The surface covered by the nanobody (VHH) in this study was a patch of strands, loops and adjoining helix on its target, a type II toxin-antitoxin system MqsR family toxin from Leptospira. All structures and outcomes described here were computed, and none was measured by experiment.

Target sequence: MAPTYSLEKIKKLIRENKCGMTVSATKDAFEYFTLNQDEAIEEVLDLKKENFKKTMPSKQVVGLFQDVYKKSISGKDAYIKLQISKKGDAVIISFHDYT

Starting nanobody: QVQLQESGGGSVQAGGSLKLSCAASGRTSSINGMGWFRQAPGQDREFVATINRGGSTYYADSVKGRFTISRDNAKNTGYLQMNSLKPEDTAVYYCAAGDIDDLLWERLYDYWGQGTQVTVSS

Predicted complex (target, then binder):
Amino acid sequence: MAPTYSLEKIKKLIRENKCGMTVSATKDAFEYFTLNQDEAIEEVLDLKKENFKKTMPSKQVVGLFQDVYKKSISGKDAYIKLQISKKGDAVIISFHDYT
Amino acid sequence: QVQLQESGGGSVQAGGSLKLSCAASGRTSSINGMGWFRQAPGQDREFVATINRGGSTYYADSVKGRFTISRDNAKNTGYLQMNSLKPEDTAVYYCAAGDIDDLLWERLYDYWGQGTQVTVSS
């Protein structure tokens, strides 16, 4: 199954500085992977199509979808959930361990 | 459509306190994250605090320990208690709300108030 959002569009938005992270994604990236926000964003820029796992509906916004990626970081698998907001910005919704 | 209205701004002496309120009206079921931002003259708008629907909070380092964000979901109202105010806290304070639960970045907020002036004199 293909992701809801083009990974290349996500990366373009990040390079244009049109991106952000949720509070919980920011906290989890530090707690699970010892990454600050800039480092977590760099890990998203390094994602490949093969890292894509599934699309999920948003629990908070009907009709909005989120794409889940799995990536190994420092020997641990990361659960990275991405979305494009209604304003057209890339959003890192989740960045926690995949266990 | 959601409208946000700030109140509680004003002038205080350094070391004083103010409590800001942000009343939401309209289709408030689309509000998940609430936050406060501020803008001093000649500066970019900066993040102050955010609170998710479940009550988890995050603060800018410059206000940590002095400011407390809270919300009353039944009243669709957010609050910012500002203690130990300093002249550098002088700014227009904006309430913001969005459909994503945890928001640090201002571009991700969908709804904004018109702002309320806070002036802290030495």
């Amino acid at each position: 199954m293909a992701p809801t959002y083009s990974l290349e569009k996500i990366k373009k938005l990040i390079r244009e500085n049109k991106c952000g992270m949720t509070v919980s994604a920011t906290k989890d990236a530090f707690e699970y992977f010892t990454l600050n926000q800039d480092e977590a964003i760099e890990e998203v820029l390094d994602l490949k199509k093969e890292n894509f796992k599934k699309t999920m509906p948003s629990k908070q916004v009907v009709g909005l979808f989120q794409d889940v990626y799995k990536k190994s970081i420092s020997g641990k698998d990361a659960y990275i959930k991405l979305q494009i907001s209604k304003k057209g910005d890339a959003v890192i919704i989740s960045f926690h361990d995949y266990t | 459509q959601v409208q946000l209205q700030e109140s509680g701004g004003g002038s205080v002496q350094a070391g004083g306190s103010l409590k800001l309120s942000c009343a939401a009206s309209g289709r408030t079921s689309s509000i998940n994250g609430m936050g406060w931002f501020r803008q001093a003259p000649g500066q970019d708008r900066e993040f102050v605090a955010t609170i998710n629907r479940g009550g988890s909070t995050y603060y800018a380092d410059s206000v940590k320990g002095r400011f407390t964000i809270s919300r009353d979901n039944a009243k669709n109202t957010g609050y910012l208690q500002m203690n130990s105010l300093k002249p550098e806290d002088t700014a227009v304070y904006y309430c913001a709300a969005g459909d994503i639960d945890d928001l640090l970045w201002e571009r991700l907020y969908d709804y904004w108030g018109q702002g309320t002036q806070v002036t802290v004199s030495s």

Residues are numbered sequentially along each chain, without an antibody numbering scheme. The patch offered nonpolar side chains at Val23, Val61 and Val91, open backbone at Gly20, polar groups at Thr22, Ser24 and Gln60, and charges at Lys18, Lys86, Lys87 and Asp89. The nanobody met it mainly through residues 99 to 109 of CDR3, its third binding loop. Each step made one or two replacements in the current lead, the best design up to that point.

## Step 1: Position 109

With Tyr109→Leu applied, predicted binding to the target was reduced. Tyr109 had formed a backbone hydrogen bond to target Lys87, whereas the variant could not be placed on the target with confidence. Leucine has the same backbone groups, so the aromatic ring may have mattered indirectly, by supporting the shape of CDR3.

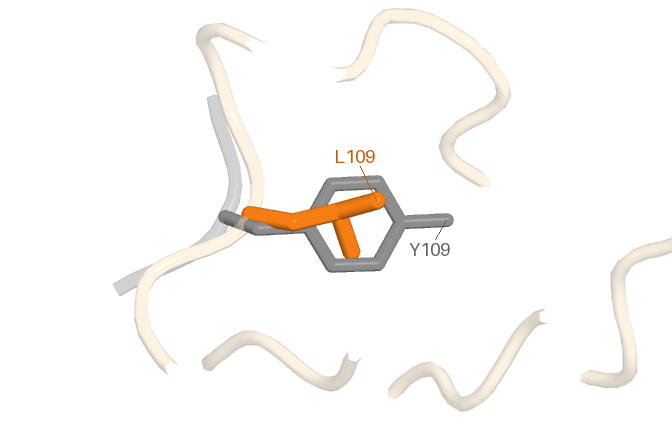
Tyr109→Leu, with the old side chain in gray and the new one in orange; target residues, blue in these close-ups, are too distant to appear here. Dashes in these pictures mark polar contacts in a single prediction; only those that persist from model to model count as bonds in the text.

## Step 2: Positions 107 and 108

In the Arg107→Val/Leu108→Ile variant, the modelled association was weaker than in the current lead. Arg107 had formed a salt bridge with target Asp89, and Leu108 had rested against target Gly20, Asp89 and Val91. No reliable binding orientation emerged. Valine cannot pair with a carboxylate, which offered one explanation, but the two replacements were not separated.

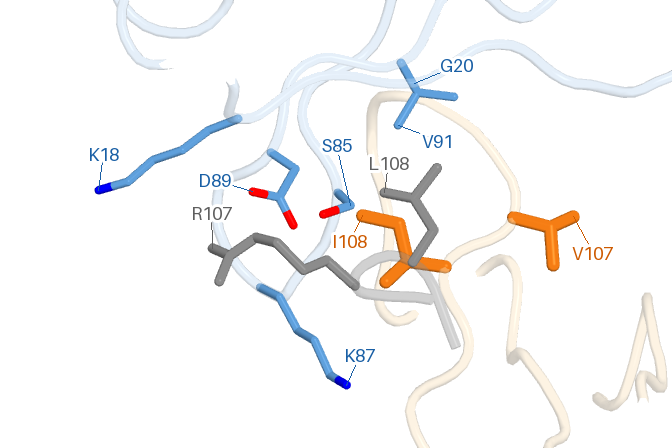
Arg107→Val/Leu108→Ile overlaid on the earlier design's pose, near target Gly20, Asp89 and Val91.

## Step 3: Positions 104 and 107

Upon Leu104→Thr/Arg107→Pro, the complex was predicted to form less readily, and its geometry became uncertain. Threonine offered less nonpolar surface than Leu104 had presented to target Val23. Proline removed the charge facing target Asp89 and constrained the backbone. Either could have been responsible.

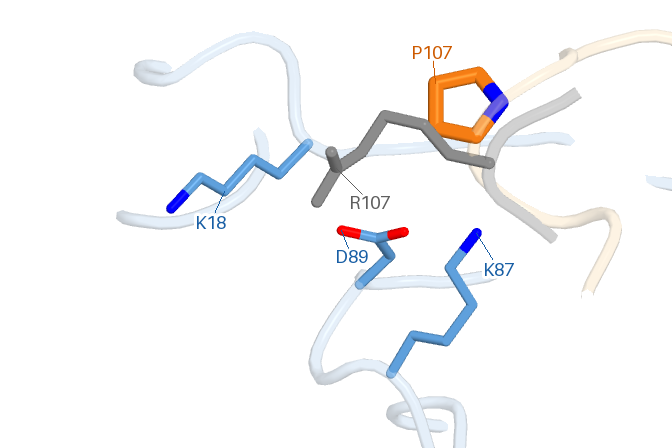
Arg107→Pro beside target Lys18, Lys87 and Asp89.

## Step 4: Position 99

Our model suggested that Asp99→Leu had little effect on recognition of the target. Asp99 had touched target Val61 and formed a salt bridge with target Lys86. Leucine lay against Lys86 instead, and binder Asp102 lost a hydrogen bond to the backbone of target Ser24. Lysine has a long hydrocarbon stem, and packing against it may have offset the lost charge pair. The current lead was retained.

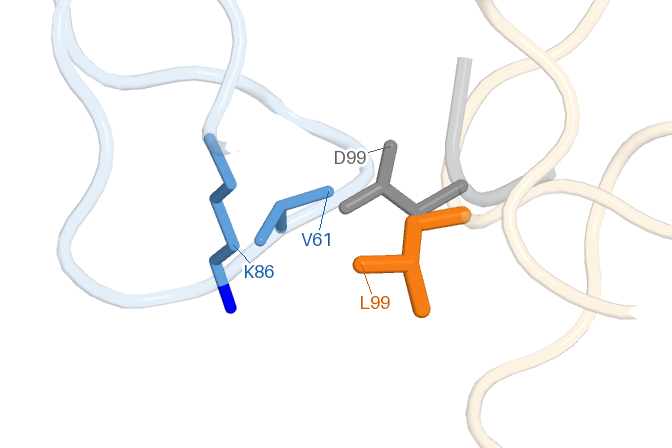
Asp99→Leu beside target Val61 and Lys86.

## Step 5: Positions 104 and 109

With Leu104→Met/Tyr109→Thr applied, binding was expected to decline. The original residues had contacted target Val23 and Lys87, respectively, but the variant had no dependable position on the target. Methionine preserved nonpolar character, while threonine removed the aromatic ring. The result resembled step 1, although it could not be assigned to position 109 alone.

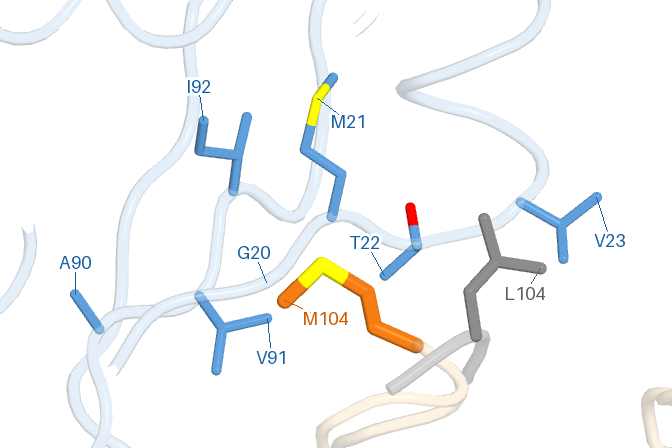
Leu104→Met overlaid on the earlier design's pose, near target Met21, Thr22 and Val23.

## Step 6: Positions 107 and 108

In the Arg107→Asn/Leu108→Asn variant, the computed interaction was weaker than in the current lead, and the arrangement of the complex was unresolved. Asparagine is short, neutral and polar. It could supply neither the charge that Arg107 had directed at target Asp89 nor the nonpolar cover that Leu108 had given target Gly20 and Val91, and either loss may have contributed.

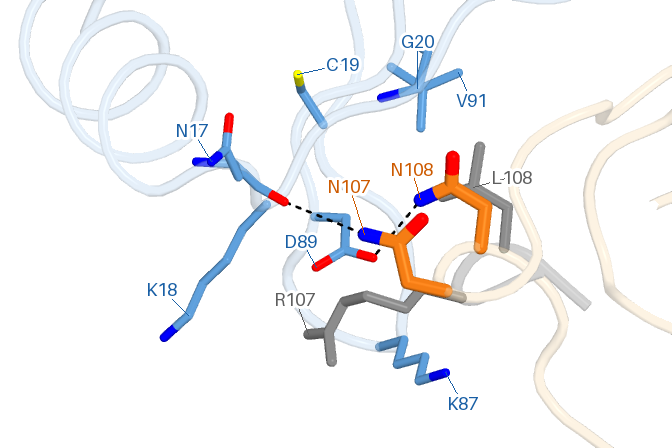
Arg107→Asn/Leu108→Asn near target Gly20, Asp89 and Val91.

## Step 7: Positions 99 and 104

Upon Asp99→Leu/Leu104→Met, the complex was predicted to form far more readily, and this variant became the current lead. Leu99 again exchanged the salt bridge for packing against target Lys86, while Met104 kept the contact with target Val23.

Because Asp99→Leu alone had been neutral, the comparison pointed to methionine, at least in the presence of Leu99. Its flexible, unbranched chain may have fitted the helix around target Val23 better, although the unchanged contact partner did not explain so large a gain.

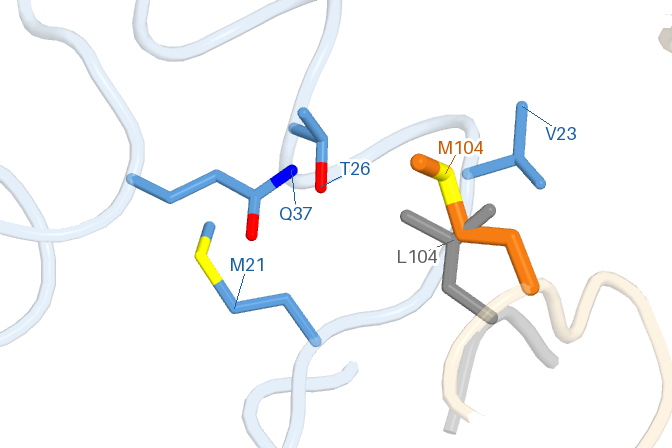
Leu104→Met beside target Met21, Val23, Thr26 and Gln37.

## Step 8: Position 103

Our model suggested that Leu103→Pro greatly hindered recognition. Leu103 had only grazed target Val23, and proline made no lasting contact. The nanobody nevertheless shifted: its Trp105 left target Gln37 and Ile41, and its Arg107 left target Lys18. Proline restricts backbone rotation and lacks an amide hydrogen, so it probably distorted the loop that positioned these residues.

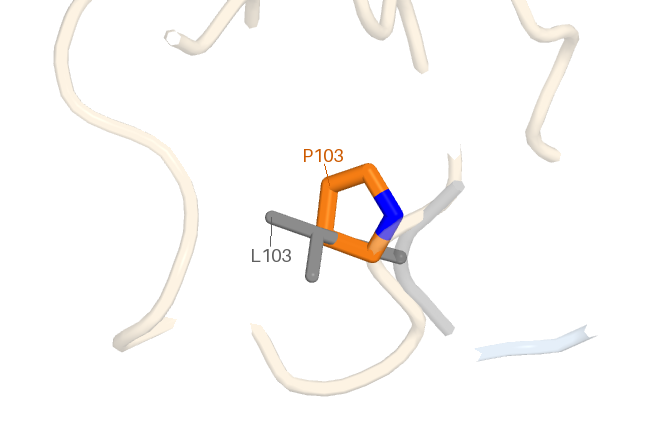
Leu103→Pro, with no target residue near enough to be drawn.

## Step 9: Position 100

With Ile100→Val applied, predicted binding was sharply reduced. Ile100 had lightly touched target Gln60, Gln83, Val91 and Ile93, whereas valine brushed only target Gln60 and Val61. Binder Trp105 also lost contact with target Ile41, and binder Leu108 with target Asp89. Being one carbon smaller, valine apparently fell short of the nonpolar strand residues.

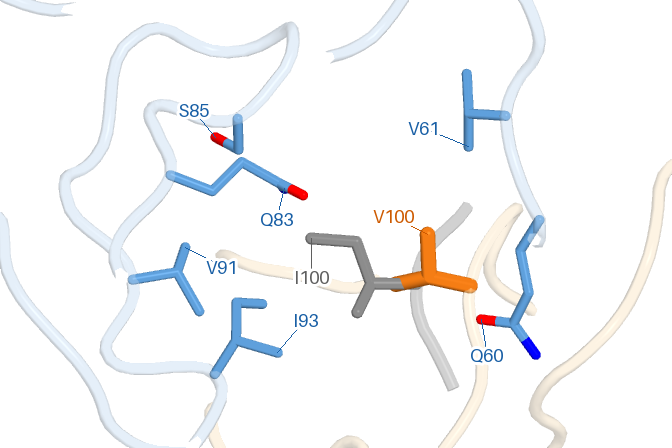
Ile100→Val among target Gln60, Val61, Gln83, Val91 and Ile93.

## Step 10: Positions 58 and 101

In the Tyr58→Asp/Asp101→Leu variant, the modelled association was weaker than in the current lead. In CDR2, Tyr58 had lain against target Val23 and Lys27; aspartate kept the first contact and formed a salt bridge with the lysine. Leu101 still touched target Gln60 but lacked both the side-chain and backbone hydrogen bonds of Asp101. Binder Asp102 and Trp105 also lost packing against target Thr22 and Ile41, respectively. The new charge pair evidently did not outweigh the other changes.

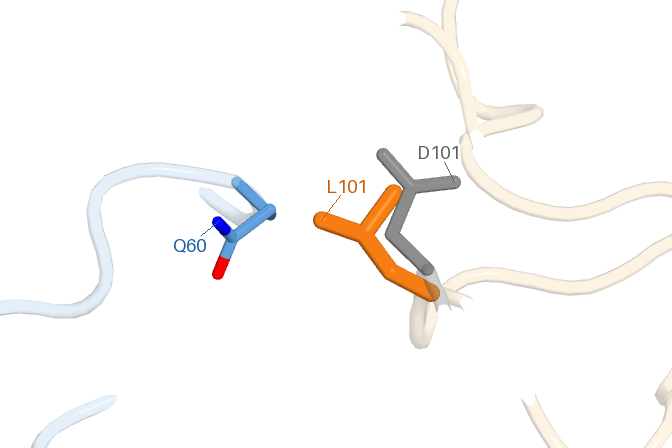
Asp101→Leu beside target Gln60.

## Step 11: Position 101

Upon Asp101→Glu, the complex was predicted to form far less readily. Glutamate still touched target Gln60 and hydrogen-bonded to it, but the bond from the binder's backbone disappeared, as did the contact between binder Trp105 and target Ile41. Since the charge was unchanged, the extra methylene group probably disturbed the local fit of the loop.

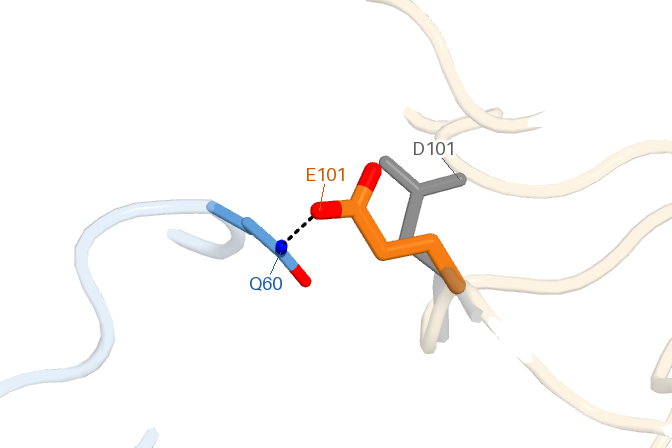
Asp101→Glu beside target Gln60.

## Step 12: Positions 103 and 108

Our model suggested that Leu103→Ile/Leu108→Ala left recognition about the same, and the current lead was kept. Position 103 traded a faint contact with target Val23 for one with target Thr22. Alanine gave up the packing of Leu108 against target Gly20, Asp89 and Val91.

Binder Trp105 left target Gln37, gaining a hydrogen bond to target Asp89 and contact with target Val91, and so may have stood in for the missing leucine. The design also tolerated losing the hydrogen bonds from the binder's Asp101 backbone to target Gln60 and from its Asp102 to the target Ser24 side chain.

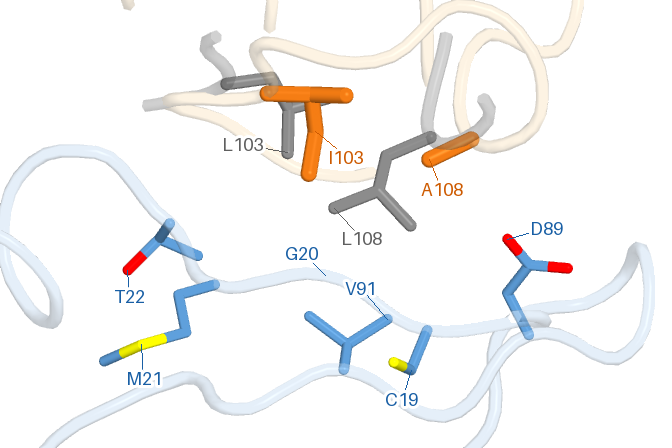
Leu103→Ile/Leu108→Ala near target Gly20, Thr22, Asp89 and Val91.

## Step 13: Position 105

With Trp105→Val applied, predicted binding was enhanced, and the variant became the current lead. Tryptophan had spread across target Cys19, Gly20, Met21, Gln37 and Ile41 and had hydrogen-bonded to Gln37. Valine only skimmed the first three. The contacts therefore did not account for the gain, though a smaller side chain may have let the loop settle more easily.

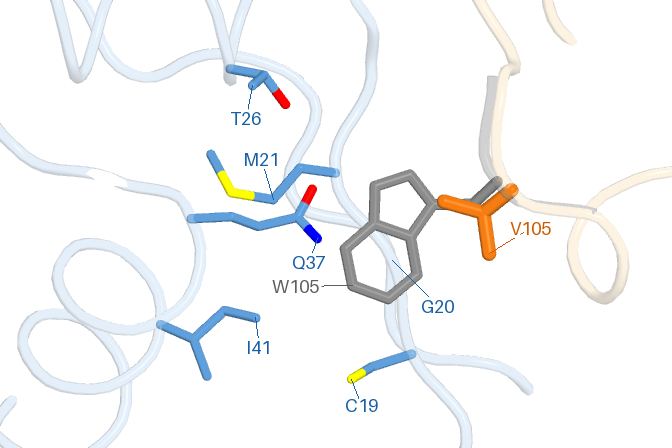
Trp105→Val near target Cys19, Gly20, Met21, Gln37 and Ile41.

## Step 14: Positions 52 and 100

In the Asn52→Thr/Ile100→Leu variant, the computed interaction was stronger than in the current lead, and both replacements were carried forward. Neither residue at position 52 made a persistent target contact. Leu100 packed against target Val91, where isoleucine had made only glancing contacts.

Binder Asp102 gained a hydrogen bond to the target Ser24 backbone, and binder Val105 settled against target Gly20. Binder Asp101 kept only its backbone hydrogen bond to target Gln60. Leucine branches farther from the backbone and may have reached the strand better, but an indirect contribution from Thr52 could not be excluded.

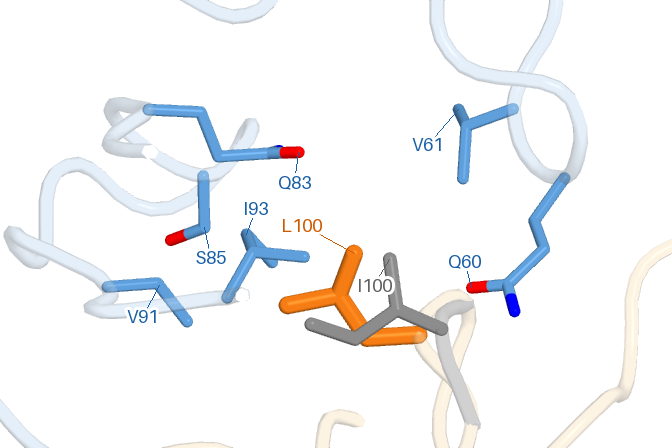
Ile100→Leu among target Gln60, Val61, Gln83, Val91 and Ile93.

## Step 15: Positions 100 and 107

Upon Leu100→Phe/Arg107→Gln, the complex was expected to form far less readily, and no trustworthy placement was found. Leu100 had fitted against target Val91. Arg107 had lain along target Lys18, paired with target Asp89 and made a backbone hydrogen bond to target Lys87. Crowding by the phenyl ring, loss of the charge, or both could have explained the decline.

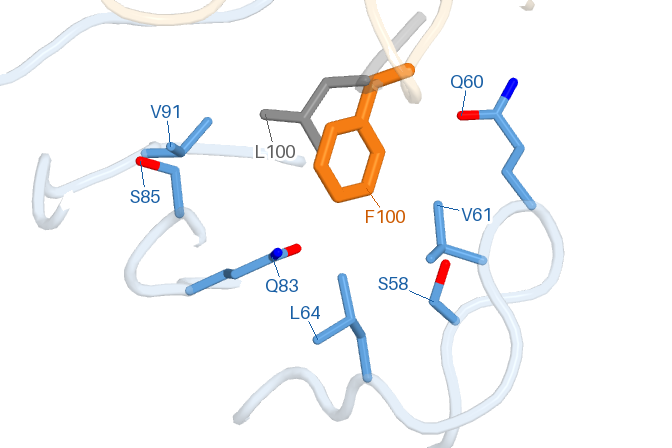
Leu100→Phe among target Gln60, Val61, Gln83 and Val91.

## Step 16: Position 107

Our model suggested that Arg107→Trp severely hindered recognition. The backbone hydrogen bond to target Lys87 survived, but the salt bridge with target Asp89 and the packing against target Lys18 and Asp89 did not. Binder Val105 also left target Gly20. This single replacement isolated position 107 and implied that bulk could not substitute for a long, positively charged side chain.

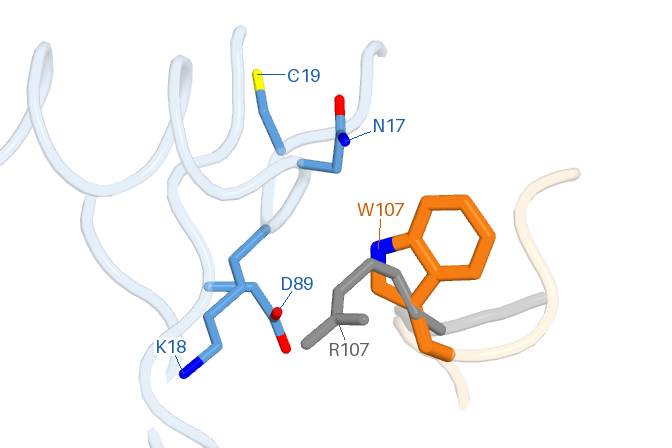
Arg107→Trp near target Asn17, Lys18, Cys19 and Asp89.

## Step 17: Positions 58 and 107

With Tyr58→Leu/Arg107→Ala applied, predicted binding fell steeply, and the nanobody's position became uncertain. Leucine replaced the ring that had rested on target Val23, while alanine could neither pair with target Asp89 nor extend along target Lys18. The result agreed with every other removal of Arg107, leaving the effect of Leu58 unknown.

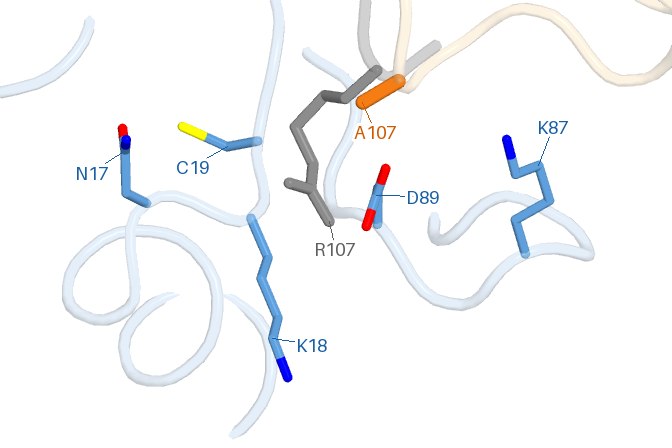
Arg107→Ala near target Lys18, Lys87 and Asp89.

## Step 18: Positions 101 and 104

In the Asp101→Gln/Met104→Pro variant, the modelled association was far weaker than in the current lead. Gln101 touched target Gln60 without the backbone hydrogen bond of Asp101. Pro104 retained target Val23 but lost the contact that methionine had made with target Thr26, and binder Val105 left target Gly20.

Binder Asn32 and Tyr58 gained hydrogen bonds to the target Gln60 backbone and target Ser24, respectively, and binder Leu99 reached target Val61. These additions did not compensate, perhaps because the longer glutamine, the rigid proline or both had reshaped CDR3.

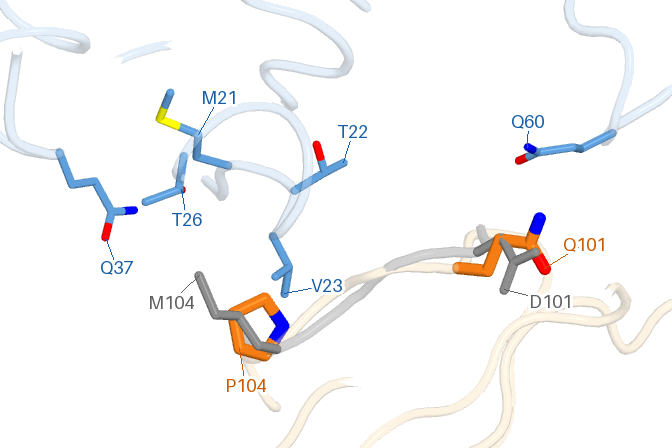
Asp101→Gln/Met104→Pro near target Val23, Thr26 and Gln60.

## The final design and the target's preferences

The best design was that of step 14, carrying Asn52→Thr/Asp99→Leu/Ile100→Leu/Leu104→Met/Trp105→Val. It was predicted to bind far better than the starting nanobody, and its interface was modelled with confidence.

Final nanobody: QVQLQESGGGSVQAGGSLKLSCAASGRTSSINGMGWFRQAPGQDREFVATITRGGSTYYADSVKGRFTISRDNAKNTGYLQMNSLKPEDTAVYYCAAGLLDDLMVERLYDYWGQGTQVTVSS

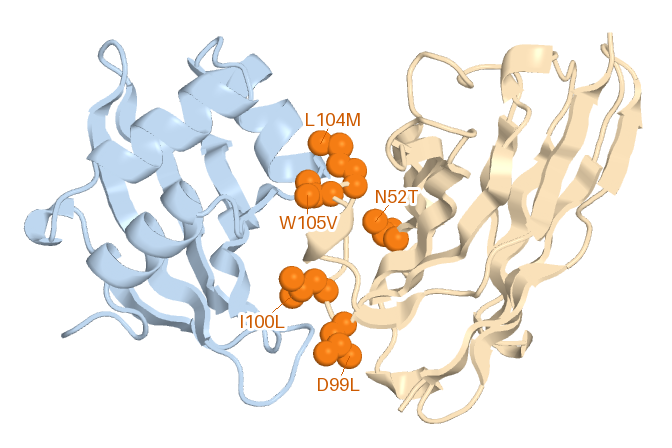
The final complex, with the target in pale blue, the nanobody in pale orange and the side chains that differ from the start as orange spheres.

The predictions favored a CDR3 that combined a few polar anchors with aliphatic side chains of moderate size. Binder Arg107, paired with target Asp89, was the best-supported anchor, since every variant lacking it fared worse. Short, acidic Asp101 was preferred opposite target Gln60. Binder Asp102 hydrogen-bonded to target Val23 and Ser24, although its replacement was never tested.

Among the binder's nonpolar residues, the favored set was Leu99 against target Lys86, Leu100 against target Val91, Met104 against target Val23 and Thr26, and the small Val105 over target Gly20. Tyr58 rested on target Val23, and Tyr109 held target Lys87 through its backbone. Leu108 covered target Gly20 and Val91, though alanine was tolerated there alongside Ile103 and Trp105.

The predictions argued against removing the charge at binder position 107, lengthening the side chain at 101, shrinking the one at 100, removing the ring at 109 and placing proline at 103. Proline at 104 or 107 and phenylalanine at 100 were also suspect, but appeared only in paired replacements.